Scientist: A phenylalanine in one of the target's loops meets three binder side chains at this site. The target is an HTH tetR-type domain-containing protein from Bacillaceae, and the binder is a 75-residue minibinder.

Target: MKPSTNRAIRAQKTRQLLLDTALEMFGKKGFDNVTIDEIAKKCGVSKGAFYTHFNSKYDVFAVKFKDIDQFYEGFPNKISACCSTKEKIIVAYQEQMTYLRDEIGLEFLRTVYSSALSETMTENHYLIDPERKIYKLIEAFLDEGLAKGEFKDVWQKDVLLLNLTRCMRATVFDWIIFQKKLDIVEEVTTLVTMLFEGIGISHTQEDIAK

Starting binder: SKKEVKKLKRTVREVVRFQGGKLQNFLILYFFLQFRVKRNGITEEELKEVLREVAKEAGVDVEEVFKKAEEIEKQ

Predicted structure:
């Protein structure tokens, strides 16, 4: 039995209102300074209505991040026949930086990063959650590149993966600290390019492609 | 919306600015942007028109990109 269309539409509208309101309040007042009661009151709903949609304040972040992760769903592995791992990762990071800058915004990211430093964190924060679709995608690209001999056999995969994901986190962190003085698309491009130069690209793959 | 298409065009232009107008970069972007455009209410034809415009600016044969993408999708 499917629920009624009007009931589902109202529930979705209420969920979206709670999400948007909470994120706005977090950006203005700081994550730790906003209570669930305040969010619910501003939306004209009960605290119980909030808990129908979210298990906690932190779940609001998780929903927003899951929406961001949707961009990586369905990226085809089959493109690897015509594109190197380096090319795929650099373009993915550039596209992600434009999305974070143009669609997500500085204040949300500031809140996310500050919550990662919270003394009350007891589980993996989203910034370091290995199940993020973007991290899984980068790992899949890396696995593929290693299998094809695209990289010099010097570094362990875990080291490469940590440093690749570090490039993204560090670029966003600097953007928050330096505010709007950095071009984060340029900065991530430079950092990842330098990383690939430092870890060594196998001449066999690139020589054949030329 | 026209606003979303403008943002998309900016994204494509920035990738081209930093990576150059290579066919491979347009192909990678085509696949990365598929999900983003779906979420933003941009049709696949609108995405293709953005790619045509920017590829023309960059001197890239975008119809070869679409042909390769179709081959990849068939696999």
């Amino acid at each position: 039995m499917k629920p009624s269309t009007n009931r589902a539409i109202r529930a979705q509208k209420t969920r979206q209102l709670l999400l948007d309101t909470a994120l706005e309040m977090f950006g203005k007042k700081g994550f730790d300074n906003v209570t669930i009661d305040e969010i619910a009151k501003k939306c004209g709903v009960s605290k119980g209505a909030f808990y129908t949609h979210f298990n906690s304040k932190y779940d609001v972040f998780a929903v927003k991040f899951k929406d961001i992760d949707q961009f990586y769903e369905g990226f085809p592995n089959k493109i690897s026949a015509c594109c190197s791992t380096k090319e795929k990762i650099i373009v993915a990071y550039q596209e992600q930086m434009t999305y974070l800058r143009d669609e997500i915004g500085l204040e949300f990211l500031r809140t996310v990063y500050s919550s990662a430093l919270s003394e009350t964190m007891t589980e993996n924060h989203y910034l370091i959650d290995p199940e993020r679709k973007i991290y899984k995608l980068i790992e899949a690209f890396l696995d593929e590149g290693l299998a094809k001999g695209e990289f010099k056999d010097v570094w362990q995969k875990d080291v490469l993966l940590l440093n690749l994901t570090r490039c993204m986190r560090a670029t966003v962190f600097d953007w928050i600290i330096f505010q709007k003085k950095l071009d984060i698309v340029e900065e991530v491009t430079t950092l990842v390019t330098m990383l690939f130069e430092g870890i060594g690209i196998s001449h066999t793959q690139e020589d054949i492609a030329k | 919306s026209k606003k979303e298409v403008k943002k998309l065009k900016r994204t494509v232009r920035e990738v081209v600015r930093f990576q150059g107008g290579k066919l491979q970069n347009f192909l990678i972007l085509y696949f990365f942007l598929q999900f983003r455009v779906k979420r933003n209410g941009i049709t696949e034809e609108e995405l293709k028109e953005v790619l045509r415009e920017v590829a023309k600016e960059a001197g890239v044969d975008v119809e070869e990109v679409f042909k390769k993408a179709e081959e990849i999708e068939k696999q």

Colleague: Every structure and outcome here is predicted, with no binding measurements involved. Mutations are in the binder, their contact partners belong to the target, and each round is compared with the template, the best design so far.

Scientist: Round 1 is K7N+R10H+L29A. K7 and R10 form salt bridges with E103 and D102, while L29 rests on V91 and E95. Is it an upgrade?

Colleague: No, it's a large predicted downgrade, with no reliable binding pose. Losing two positive charges and a hydrophobic contact together may explain it.

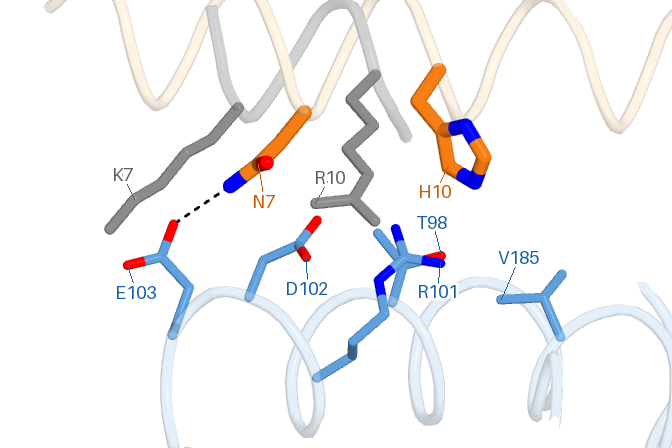
K7N and R10H near R101, D102 and E103, with old side chains gray, new ones orange and target residues blue. In every panel, a dashed line is a polar contact in that particular model; some don't hold up in repeat predictions, and the text doesn't count them.

Scientist: V16 has no steady contact. How is binding affected by V16S?

Colleague: It isn't, really, in the prediction. S16 also makes none, though the binder loses its V15 contact with V91 and its R39 bridge to D67.

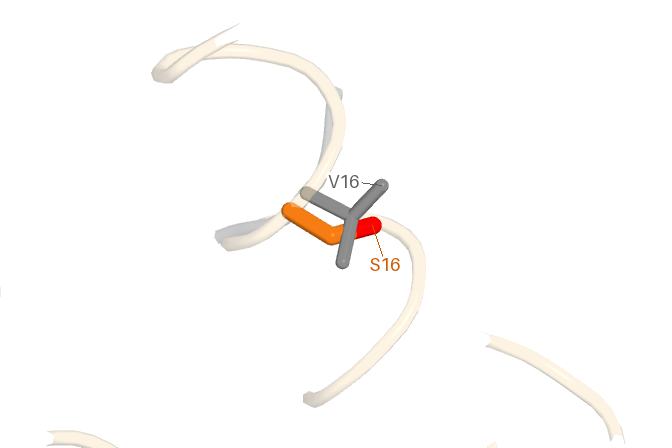
V16S, with no target residue close enough to draw.

Scientist: T11 touches T98, binder I72 touches K78 and I79, and binder Q75 hydrogen-bonds to K78's backbone. Which binds more tightly, T11Y+I72Y+Q75Y or the template?

Colleague: The template, by a wide predicted margin. The variant finds no convincing pose, perhaps because three bulky rings crowd the interface.

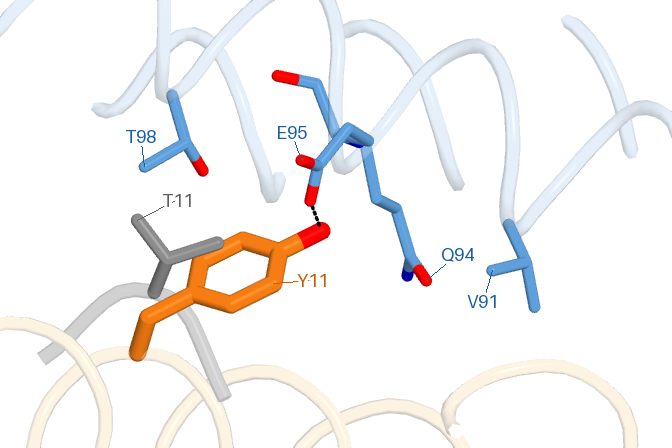
T11Y beside V91, Q94, E95 and T98.

Scientist: I only have budget for improvements. Does E4Q+Q24N+A58E qualify? E4 sits near like-charged E103, Q24 touches C83, and A58 has no steady partner.

Colleague: It qualifies; predicted binding goes up, making this the template. N24 keeps C83 and hydrogen-bonds to E87 and C82's backbone, Q4 barely reaches E103, and E58 has no partner. The shorter amide's fit and reduced repulsion could both help.

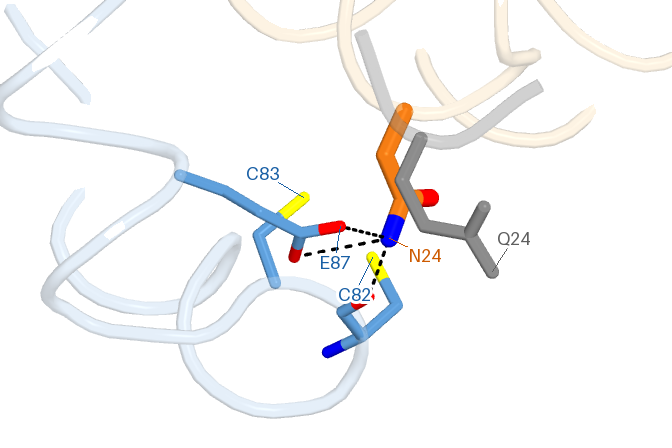
Q24N beside C82, C83 and E87.

Scientist: F32 nestles among target Y72, F75, A92, L137 and F141. R36 touches F71 and Y99 and bridges to E95, and binder Q75 holds K78. Is F32Y+R36N+Q75R an upgrade?

Colleague: No, it's a steep predicted downgrade, without a dependable pose. Plausibly the hydroxyl suits that greasy pocket poorly, asparagine cannot replace the bridge, and arginine repels K78.

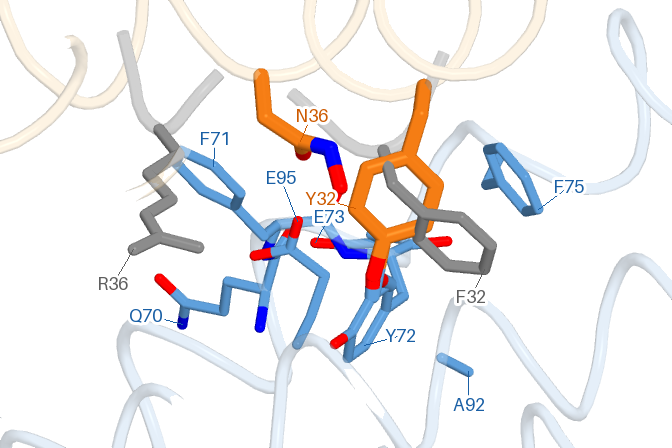
F32Y and R36N near F71, Y72, F75 and E95.

Scientist: F31 lies against target F75, P76 and I79, L33 against E95, and binder Q75 against K78. How does F31V+L33N+Q75Y affect binding?

Colleague: Very negatively in the model, which cannot place it confidently. Valine probably covers less of that hydrophobic patch, though any of the three could be responsible.

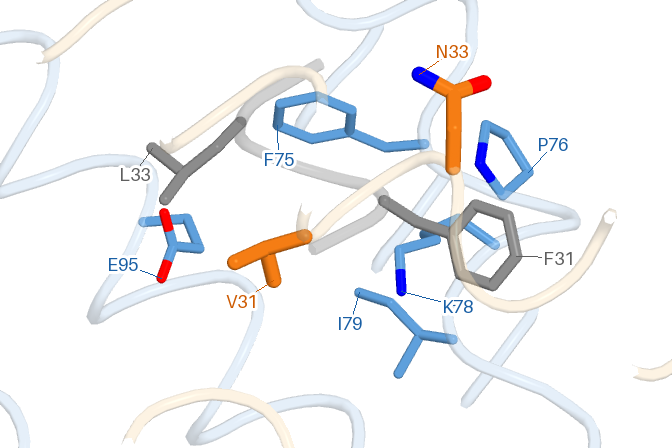
F31V and L33N near F75, P76, I79 and E95.

Scientist: E14 bridges to R101 but sits near like-charged D183. Which binds more tightly, E14V or the template?

Colleague: The template is predicted to. V14 touches V185, and binder F32 gains V91, but the salt bridge is gone. That charge pair seems worth more than the added packing.

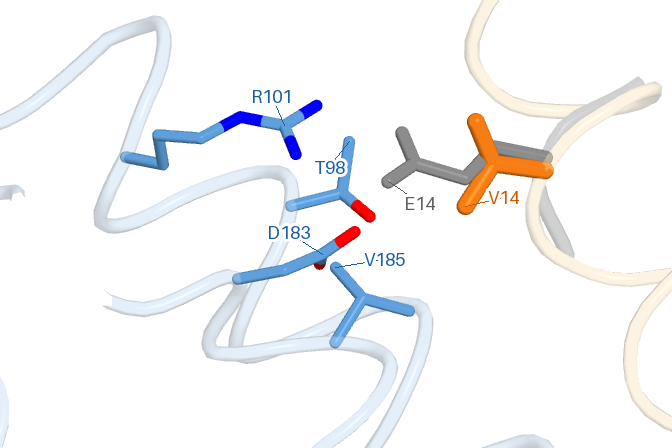
E14V near R101, D183 and V185.

Scientist: Q19 touches I90, and N25 touches V91. Does Q19N+N25A earn a place in my budget?

Colleague: It does; predicted binding rises, and it becomes the template. N19 hydrogen-bonds to Q94, while A25 only grazes V91. Binder R36 also gains a bridge to E103, and binder N40 a hydrogen bond to it. These polar links may explain the gain, but neither mutation is tested alone.

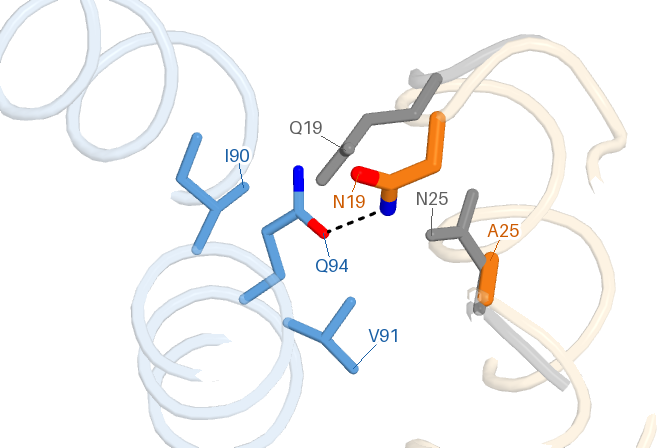
Q19N and N25A beside I90, V91 and Q94.

Scientist: K7 now just brushes D102, F31 covers its patch, and F32 fills its pocket. Is K7M+F31L+F32L an upgrade?

Colleague: No, it's a major predicted downgrade, with no trustworthy pose. Leucine is hydrophobic too, so the rings' size and shape may matter.

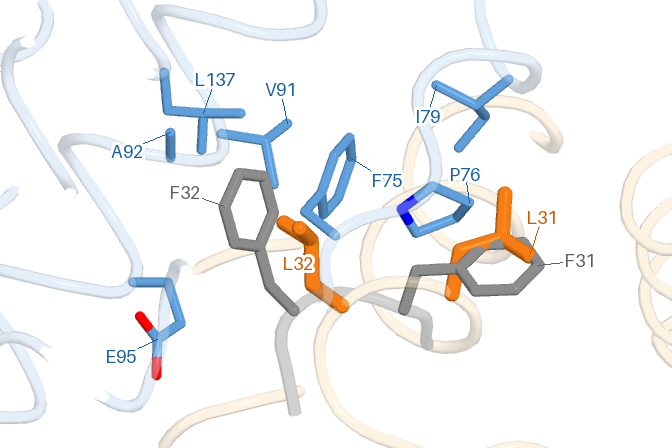
F31L and F32L overlaid on the template's pose, near F75, P76, I79 and L137.

Scientist: R10 pairs with D102, F18 rests on V185 and E186, and I28 contacts I79, C83, E87, K88 and V91. What does R10E+F18D+I28F do to binding?

Colleague: It is predicted to suffer badly, and no clear pose emerges. The new acids would face D102 and E186, and a ring may overfill the space around position 28.

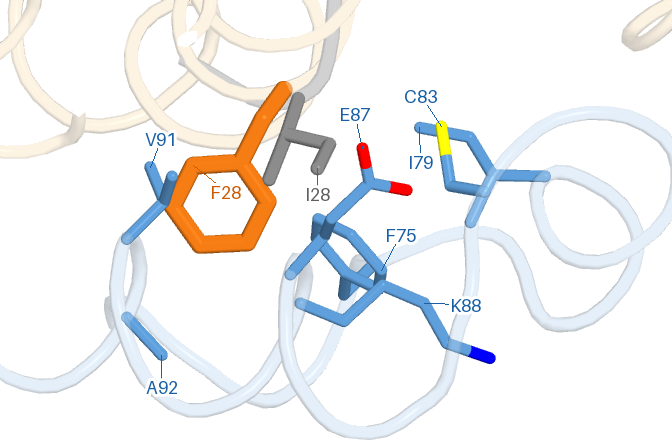
I28F overlaid on the template's pose, near I79, C83, E87, K88 and V91.

Scientist: F32 occupies its pocket, R36 bridges to E95 and E103, and R39 touches F71 and hydrogen-bonds to Y99. Which binds more tightly, F32Y+R36M+R39K or the template?

Colleague: The model favors the template. Y32 hydrogen-bonds to K88's backbone but loses L137 and F141, M36 keeps only F71, and K39 hydrogen-bonds to Q70. The new bonds apparently cannot repay the lost pocket contacts and bridges.

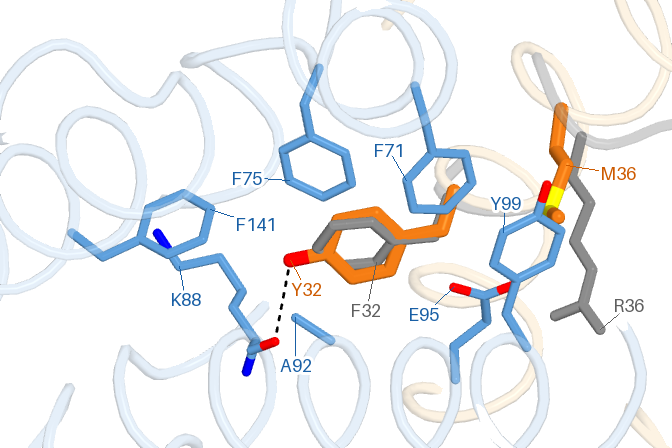
F32Y and R36M near F71, F75, K88, E95 and F141.

Scientist: F18 covers V185, I28 meets V91 and E87, and F31 covers target F75. Is F18V+I28E+F31V worth funding?

Colleague: No; predicted binding drops sharply, with no credible pose. Shrinking two rings and putting an acid beside E87 could each contribute.

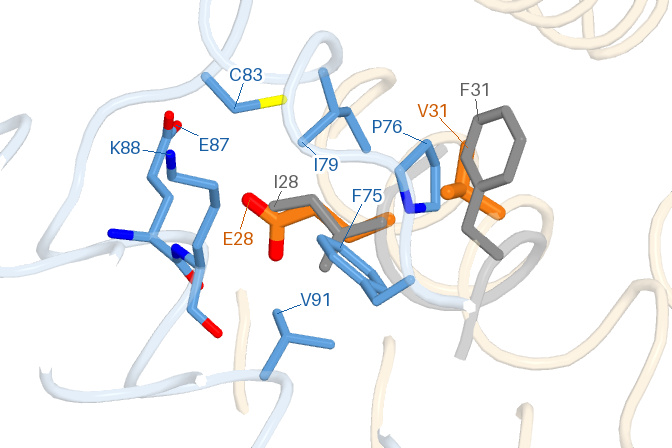
I28E and F31V overlaid on the template's pose, near F75, I79, E87 and V91.

Scientist: K38, in the binder's second helix, has no steady contact. Is K38P an upgrade?

Colleague: No, it's a severe predicted downgrade, leaving the pose uncertain. Proline lacks the backbone hydrogen a helix needs, so it probably distorts the one carrying F31, F32 and R36.

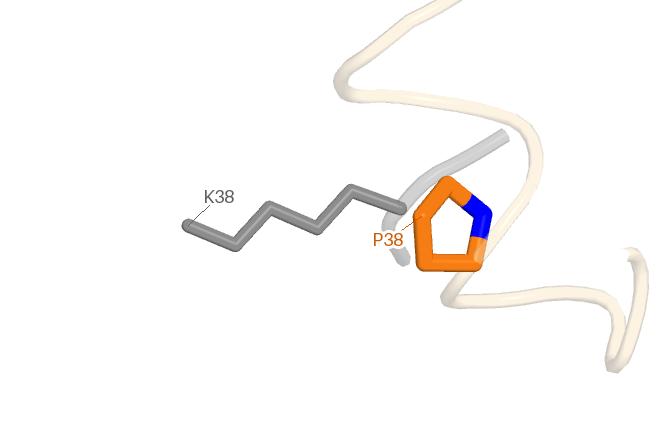
K38P, with no target residue within drawing range.

Scientist: V16 still has no steady partner. How does V16S affect binding on this template?

Colleague: Positively, says the prediction, so it is carried forward. S16 makes no steady contact, but binder K7 gains a hydrogen bond to D102's backbone, V15 gains V91 and F32 gains E95, while R36 loses its E103 bridge. Since this mutation was neutral earlier, any benefit seems indirect and dependent on context.

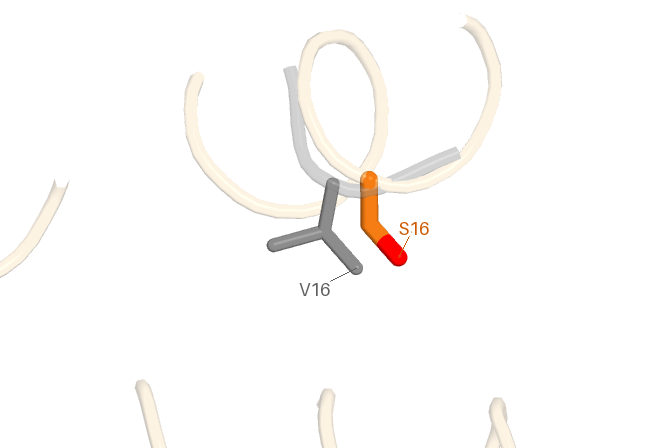
V16S, with no target residue near enough to show.

Scientist: R10 bridges to D102, and F32 touches target Y72, F75, A92, E95 and L137. Which binds more tightly, R10K+F32N or the template?

Colleague: The template, by far, in the prediction. K10 keeps the bridge. N32 hydrogen-bonds to E95 but loses Y72, A92 and L137, and neighbouring L27 and F31 lose contacts too. The emptied pocket is the likelier cause.

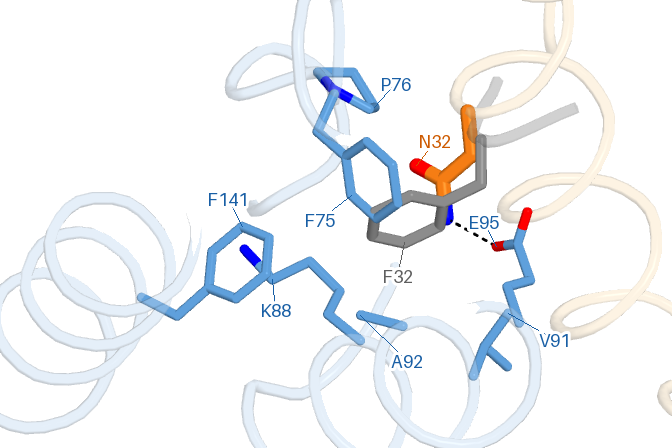
F32N near F75, A92, E95 and F141.

Scientist: E14 pairs with R101, F18 rests on V185, and R36 pairs with E95. Does E14F+F18L+R36M make the budget?

Colleague: It doesn't; predicted binding falls steeply, with no settled pose. Hydrophobic side chains probably cannot compensate for two lost salt bridges.

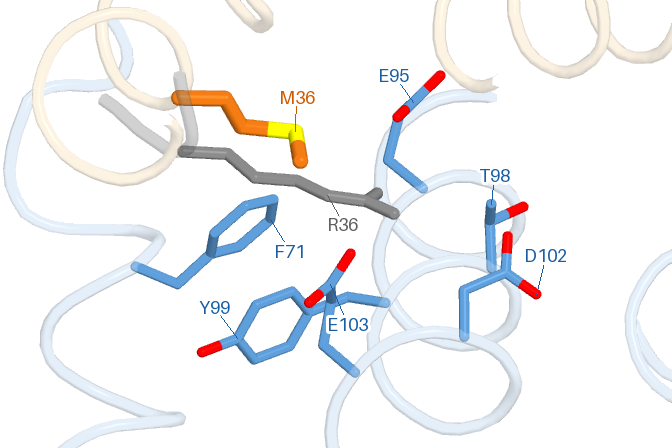
R36M near F71, E95, T98 and Y99.

Scientist: F18 touches V185 and E186. R36 touches F71 and Y99, bridges to E95 and hydrogen-bonds to T98. Is F18R+R36K an upgrade?

Colleague: No, it's a predicted downgrade. R18 keeps both partners and bridges to D183, while K36 retains the E95 bridge but loses T98. Binder V15 and F32 each lose a contact, so preserving charge may not preserve fit.

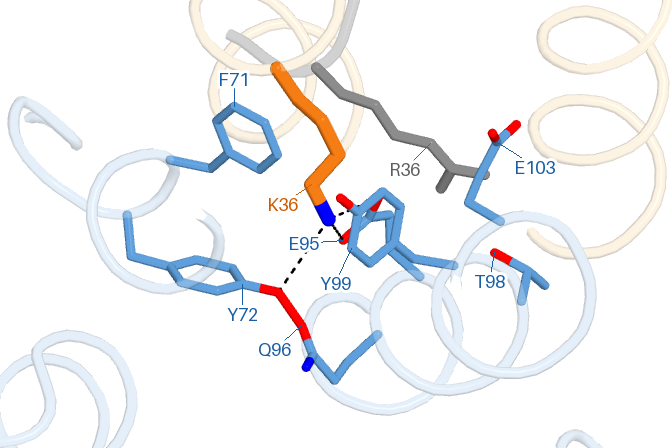
R36K near F71, E95, T98 and Y99.

Scientist: Which design is best overall?

Colleague: The one carrying E4Q+V16S+Q19N+Q24N+N25A+A58E, predicted to bind far better than the start, with a confident interface.

Final binder: SKKQVKKLKRTVREVSRFNGGKLNAFLILYFFLQFRVKRNGITEEELKEVLREVAKEEGVDVEEVFKKAEEIEKQ

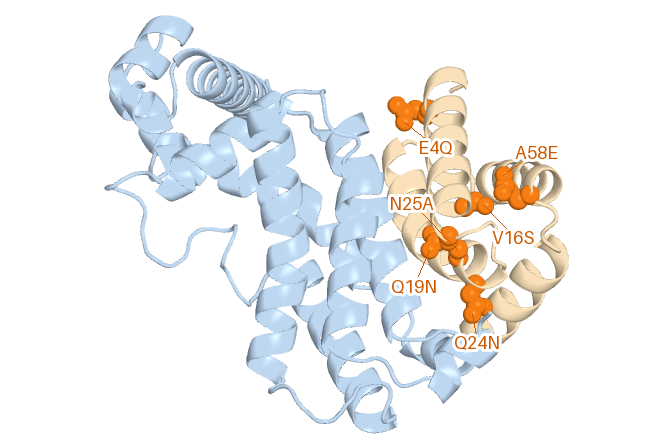
The final complex, target pale blue and binder pale orange, with changed side chains as orange spheres.

Scientist: So what does this target want?

Colleague: The predictions favor a hydrophobic centre on the binder's second helix: I28 against V91, F31 over target F75, P76 and I79, and F32 in the pocket by A92 and L137. Binder F18 adds a ring on V185.

Around that, they favor complementary charges, with binder R10 at D102, E14 at R101 and R36 at E95. Short amides at binder positions 19 and 24 hydrogen-bond to Q94 and E87.

They disfavor smaller or polar replacements for the rings, lost salt bridges, acids facing acids and proline in the second helix. Most of these mutations come in groups, so the evidence for individual positions is firmest for E14 and against proline at 38.